# An antibody Fv against an Aneurinibacillus helix-turn-helix regulator

A leucine on one helix of the target lay amid the binding site, touched by three loops of the starting antibody and flanked by lysines. The target was a helix-turn-helix transcriptional regulator from Aneurinibacillus. All structures and binding changes here were computed, and none was checked by measurement.

Target sequence: MNERMNERMYWKLLRVKKGIKIKQIAEHIGCSLSYLARYEKGVVDMIDKKVKGYREYIKQYEPTEK

Starting Fv: VH: QVQLVQSGAEVKKPGSSVKVSCKASGGTISNALISWVRQAPGQGLEWMGWILPSKRFANYAQKFQGRVIITADESSNTAYMELNSLKSEDTAVYYCAKAPFQELGDYSSYLDDELDIWGQGTMVTVSS VL: DIVLTQTPLSLPVSLGDQASISCRSSQSLRHSNGNNYIHWYLQKPGQSPKLLIYKTSNRFSGVPDRFSGSGSGTDFTLKISRVEAEDLGVYFCSQLTETLRYTFGAGTKLELK

Numbering ran sequentially along each chain. Each mutant was built on the current lead and compared with it.

## Heavy-chain CDR2 and light-chain CDR1

With heavy-chain K55W, the binder was expected to bind more tightly. Lys55 had rested against target Met9 alone, whereas Trp55 covered Met9, Lys12 and Leu13. The broad indole probably suited this patch of aliphatic side chains, and it removed a positive charge near target Lys12. Heavy-chain Glu103 gained a salt bridge to that lysine, although heavy-chain Phe57 and Phe101 eased off Leu13. This mutant became the current lead.

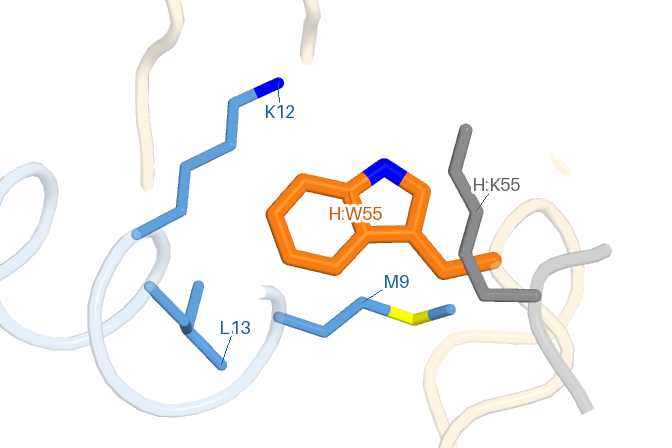
Heavy-chain K55W is shown with the old side chain gray, the new one orange, and target Met9, Lys12 and Leu13 blue. Throughout, dashed lines are the polar contacts of just the one model drawn; a bond that most other predictions lack is treated as absent in the text.

If light-chain N33Q + N35E was introduced, binding was predicted to improve. Neither asparagine had held a lasting contact. Gln33 now grazed target Pro63, Glu35 grazed target Lys66, and light-chain Glu98 gained a salt bridge to target Lys18. An added acid may have suited the lysine-rich surface, but the replacements were not separated. Both were carried forward.

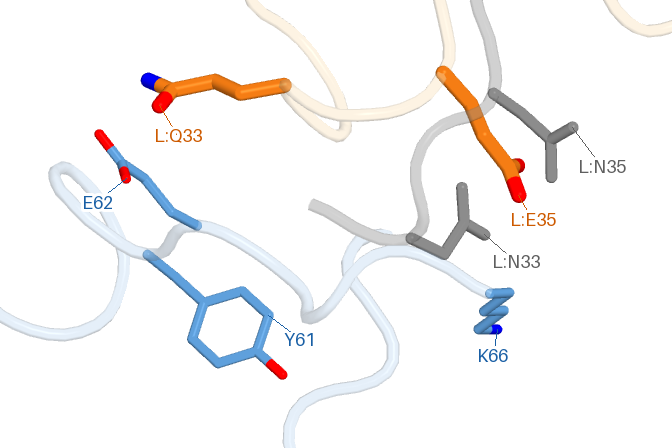
Light-chain N33Q + N35E is shown near target Tyr61, Glu62 and Lys66, with the old binder overlaid on the new pose.

## The helix face from Tyr10 to Lys18

Heavy-chain L52G + D113N greatly weakened predicted affinity. Leu52 had lain against target Leu13, and Asp113 had paired with target Lys17. The mutant could not be placed reliably on the target. Losing the hydrophobic contact, the charge pair or both could have been responsible, and the lead was unchanged.

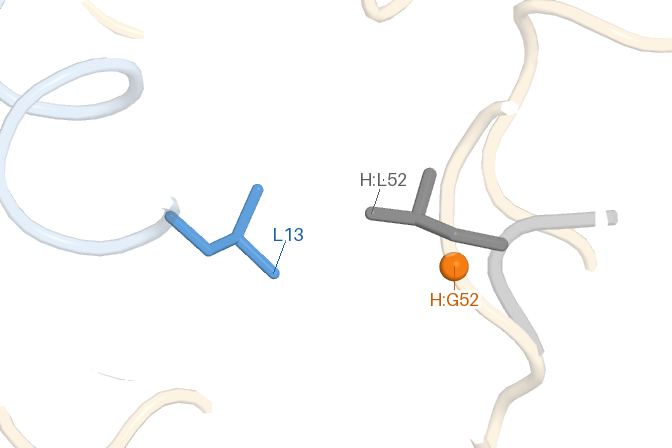
Heavy-chain L52G is shown beside target Leu13, with the mutant overlaid on the earlier pose.

With heavy-chain L52N, the binder was expected to bind much less tightly. Asn52 lost leucine's contact with target Leu13, and the salt bridge from light-chain Glu98 to target Lys18 also disappeared. A new bridge from light-chain Arg30 to target Glu65 did not compensate. Asparagine is close to leucine in size, so the position appeared to need nonpolar character. Leu52 stayed.

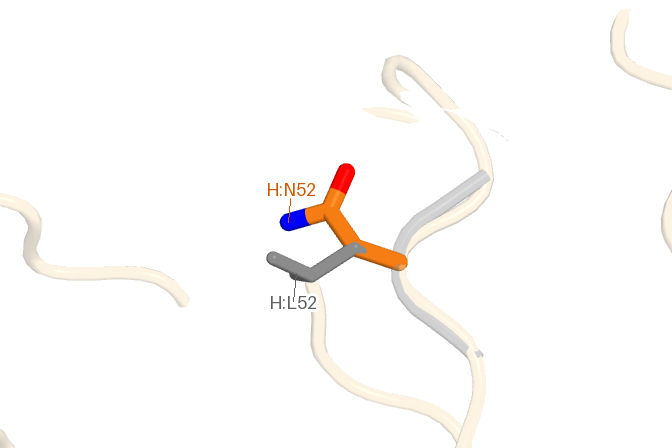
Heavy-chain L52N is shown with the old binder overlaid on the new pose and no target residue near enough to draw.

If light-chain E98L was introduced, binding was predicted to weaken. Glu98 had leaned on target Lys18, paired with its charge and made a backbone hydrogen bond to target Tyr10. Leu98 only brushed Tyr10, Leu14 and Lys18, suggesting that the acid helped seat this loop. The replacement was dropped.

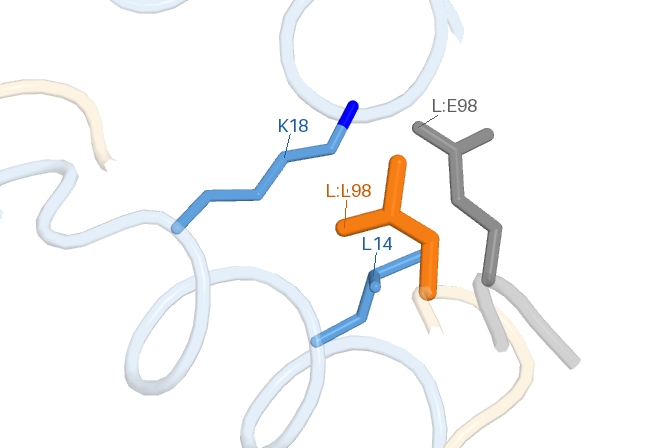
Light-chain E98L is shown beside target Leu14 and Lys18.

## The CDR3 loops and their neighbours

Heavy-chain Y110T + light-chain T97D improved predicted affinity. Before and after, position 110 only skimmed target Val16, and position 97 only skimmed target Lys17. Light-chain Glu98 gained packing against target Leu14. An aspartate near Lys17 might have added electrostatic attraction, but the direct contacts did not explain the gain. Both replacements entered the current lead.

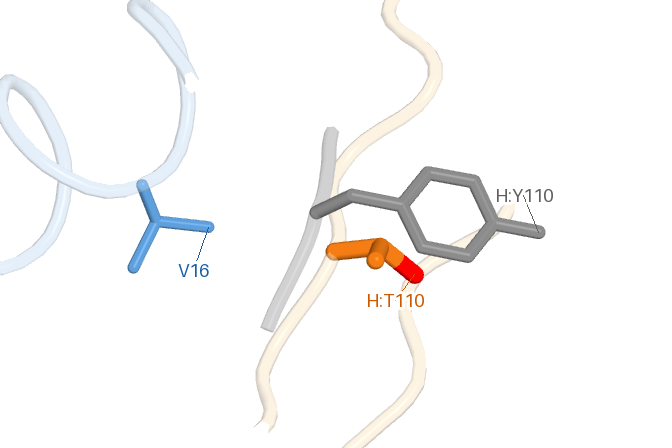
Heavy-chain Y110T is shown beside target Val16.

With heavy-chain W55L + F101Y, the binder was expected to bind less tightly. Leu55 kept target Met9 but gave up Lys12 and Leu13. Tyr101 lightly touched those two residues, where Phe101 had grazed only Leu13. The smaller footprint at 55 was a plausible cause, consistent with K55W, though the new hydroxyl could also have mattered. Neither replacement was kept.

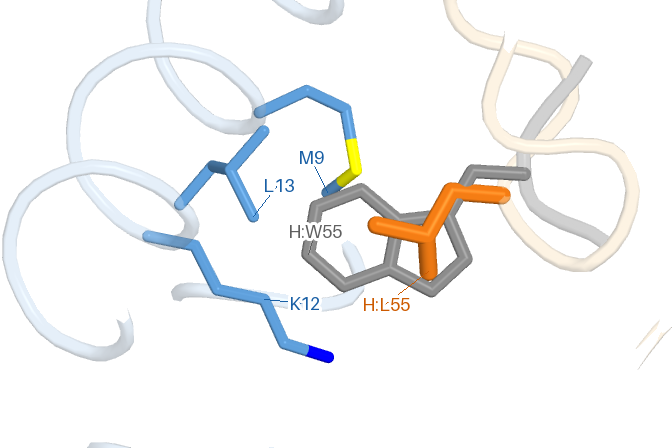
Heavy-chain W55L is shown with target Met9, Lys12 and Leu13.

If heavy-chain Y107F + light-chain G34A was introduced, binding was predicted to stay about the same. Phe107 retained tyrosine's contacts with target Ile22, Leu33 and Ala37, losing only Ser34. Light-chain position 34 made no lasting contact either way. The ring seemed to matter more than the hydroxyl on this largely nonpolar patch. The lead stood.

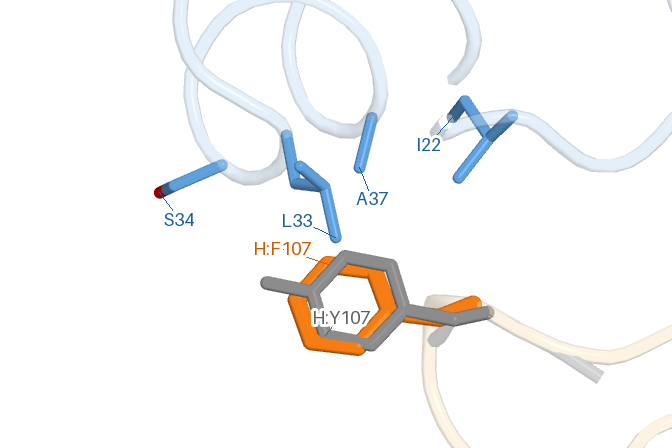
Heavy-chain Y107F is shown with target Ile22, Leu33, Ser34 and Ala37.

Heavy-chain R56K + F101S sharply lowered predicted affinity. Arg56 had grazed target Met1 and Phe101 had grazed target Leu13, and both contacts vanished. Heavy-chain Glu103 also lost its salt bridge to target Lys12, while its loop formed new backbone hydrogen bonds. The phenyl ring may have supported the shape of heavy-chain CDR3, but this pair could not establish that. It was set aside.

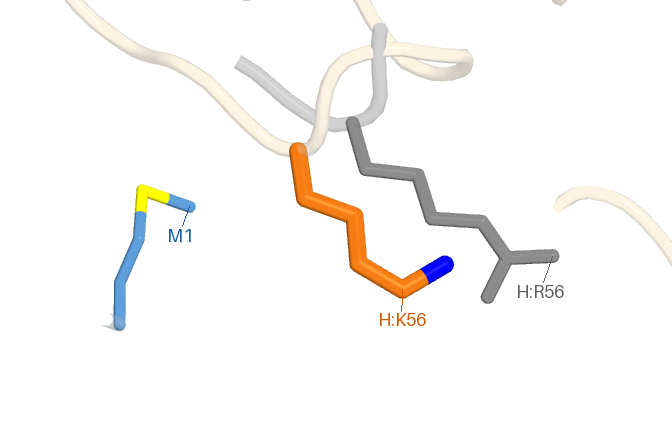
Heavy-chain R56K is shown beside target Met1.

## The surface around Leu14 and Lys17

With light-chain L100D, the binder was expected to bind far less tightly. Leu100 had nestled among target Tyr10, Leu13, Leu14 and Lys17, and the mutant yielded no dependable binding arrangement. Burying a carboxylate there was probably too costly, even with a lysine nearby. The replacement was rejected.

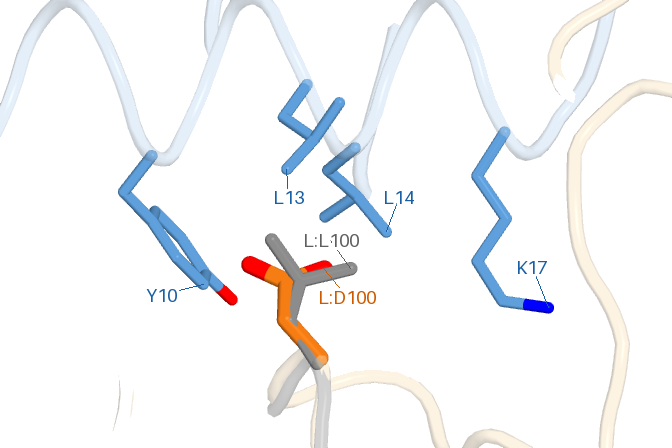
Light-chain L100D is shown with target Tyr10, Leu13, Leu14 and Lys17, with the mutant overlaid on the earlier pose.

If light-chain L100I was introduced, binding was predicted to weaken. Ile100 held target Leu13 and Leu14 but lost Tyr10 and Lys17, and light-chain Leu96 lost its backbone hydrogen bond to Lys17. Isoleucine branches closer to the backbone, so shape appeared to matter alongside hydrophobicity. Leu100 was retained.

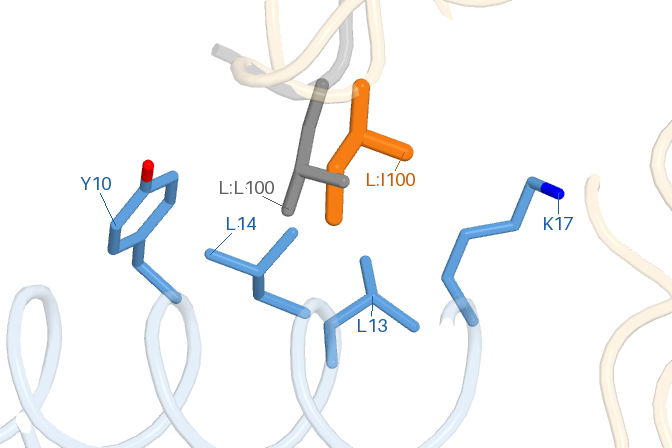
Light-chain L100I is shown with target Tyr10, Leu13, Leu14 and Lys17.

Heavy-chain D113R + light-chain D97Q greatly reduced predicted affinity. Asp113 had formed a salt bridge with target Lys17, which Asp97 also brushed. No reliable complex emerged for the mutant. Removing both acids and adding a positive charge plausibly turned attraction into repulsion. Both aspartates stayed.

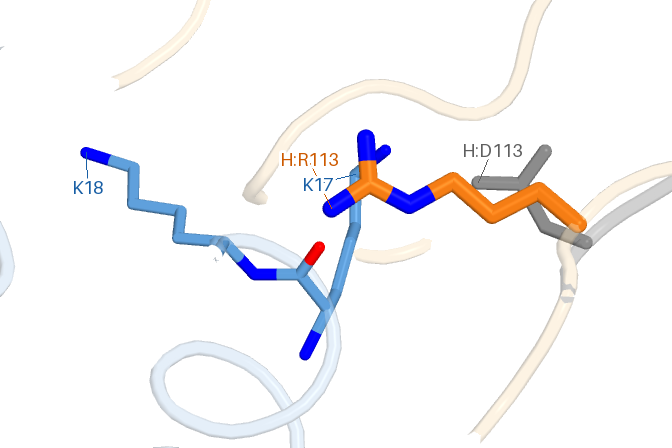
Heavy-chain D113R is shown near target Lys17 and Lys18, with the mutant overlaid on the earlier pose.

## The light-chain rim and heavy-chain CDR2

With light-chain G34L, the binder was expected to bind about as tightly. Neither glycine nor leucine engaged the target steadily, so the added bulk apparently found nothing to grip. The current lead kept Gly34.

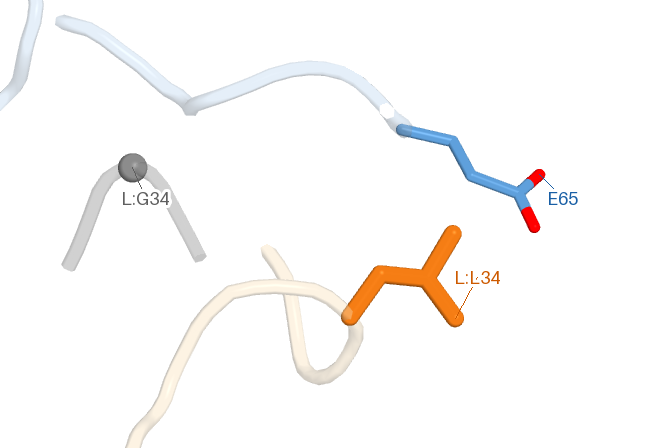
Light-chain G34L is shown near target Glu65, with the old binder overlaid on the new pose.

If heavy-chain W50R was introduced, binding was predicted to weaken greatly. Trp50 had pressed against target Leu13, which Arg50 scarcely reached. Heavy-chain Leu52 also lost Leu13, although heavy-chain Phe57 regained it. A flexible, charged side chain probably disrupted this hydrophobic cluster. Trp50 remained.

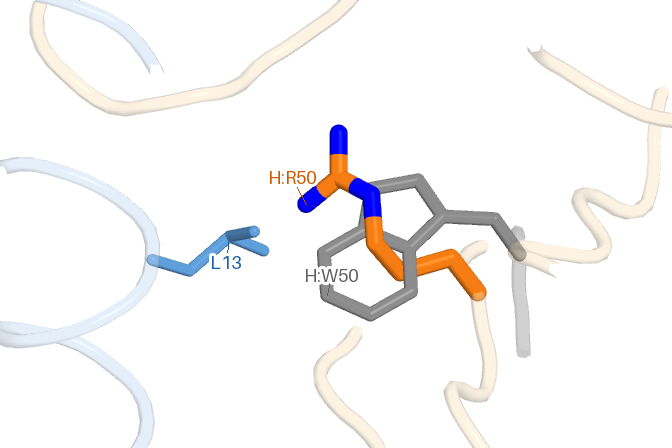
Heavy-chain W50R is shown beside target Leu13.

Light-chain E98F weakened predicted affinity. Phe98 preserved the backbone hydrogen bond to target Tyr10 but lost glutamate's packing against Leu14 and Lys18, along with the salt bridge. As with E98L, a nonpolar side chain seemed a poor substitute for the charge pair. Glu98 was kept.

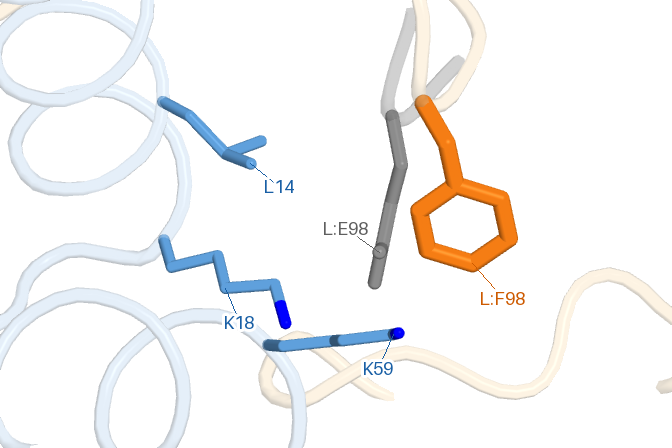
Light-chain E98F is shown with target Leu14, Lys18 and Lys59.

With heavy-chain R56K + light-chain G34S, the binder was expected to bind about as tightly. Lys56 grazed target Met1 as arginine had, and light-chain Ser34 added only faint contact with target Glu62 and Pro63. The apparent tolerance of R56K pointed to F101S as the likelier cause of the earlier loss. The lead was unchanged.

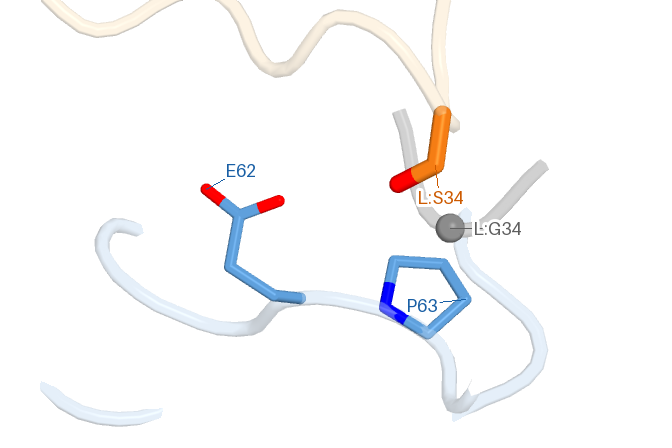
Light-chain G34S is shown near target Glu62 and Pro63, with the old binder overlaid on the new pose.

## The whole interface

The best design carried heavy-chain K55W + Y110T and light-chain N33Q + N35E + T97D. It was predicted to bind far better than the starting Fv, with a confidently modelled interface.

Final Fv: VH: QVQLVQSGAEVKKPGSSVKVSCKASGGTISNALISWVRQAPGQGLEWMGWILPSWRFANYAQKFQGRVIITADESSNTAYMELNSLKSEDTAVYYCAKAPFQELGDYSSTLDDELDIWGQGTMVTVSS VL: DIVLTQTPLSLPVSLGDQASISCRSSQSLRHSQGENYIHWYLQKPGQSPKLLIYKTSNRFSGVPDRFSGSGSGTDFTLKISRVEAEDLGVYFCSQLDETLRYTFGAGTKLELK

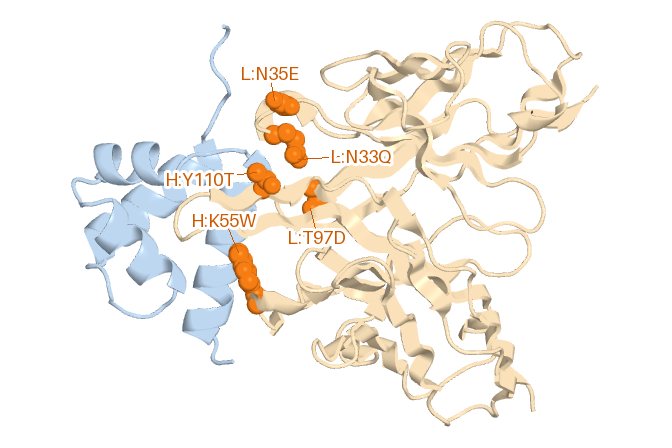
The final complex is shown with the target pale blue, the binder pale orange, and side chains that differ from the start as orange spheres.

The predictions favored a hydrophobic centre around target Leu13, built from heavy-chain Trp50, Leu52 and Trp55 and light-chain Leu100. Broad aromatic coverage suited heavy-chain 55, and leucine's shape suited light-chain 100. An aromatic ring at heavy-chain 107 covered a second patch at target Ile22, Leu33 and Ala37, and indirect evidence supported keeping heavy-chain Phe101.

Around that centre, the predictions favored acids facing the target's lysines: light-chain Glu98 at Lys18, heavy-chain Asp113 at Lys17 and heavy-chain Glu103 at Lys12. Of these, only Glu98 was tested alone, and Glu103 was never replaced. Light-chain 34 tolerated several side chains without evident benefit. The changes to avoid were polar or charged residues in the hydrophobic centre, reduced coverage of the helix, and removal of the acids paired with its lysines.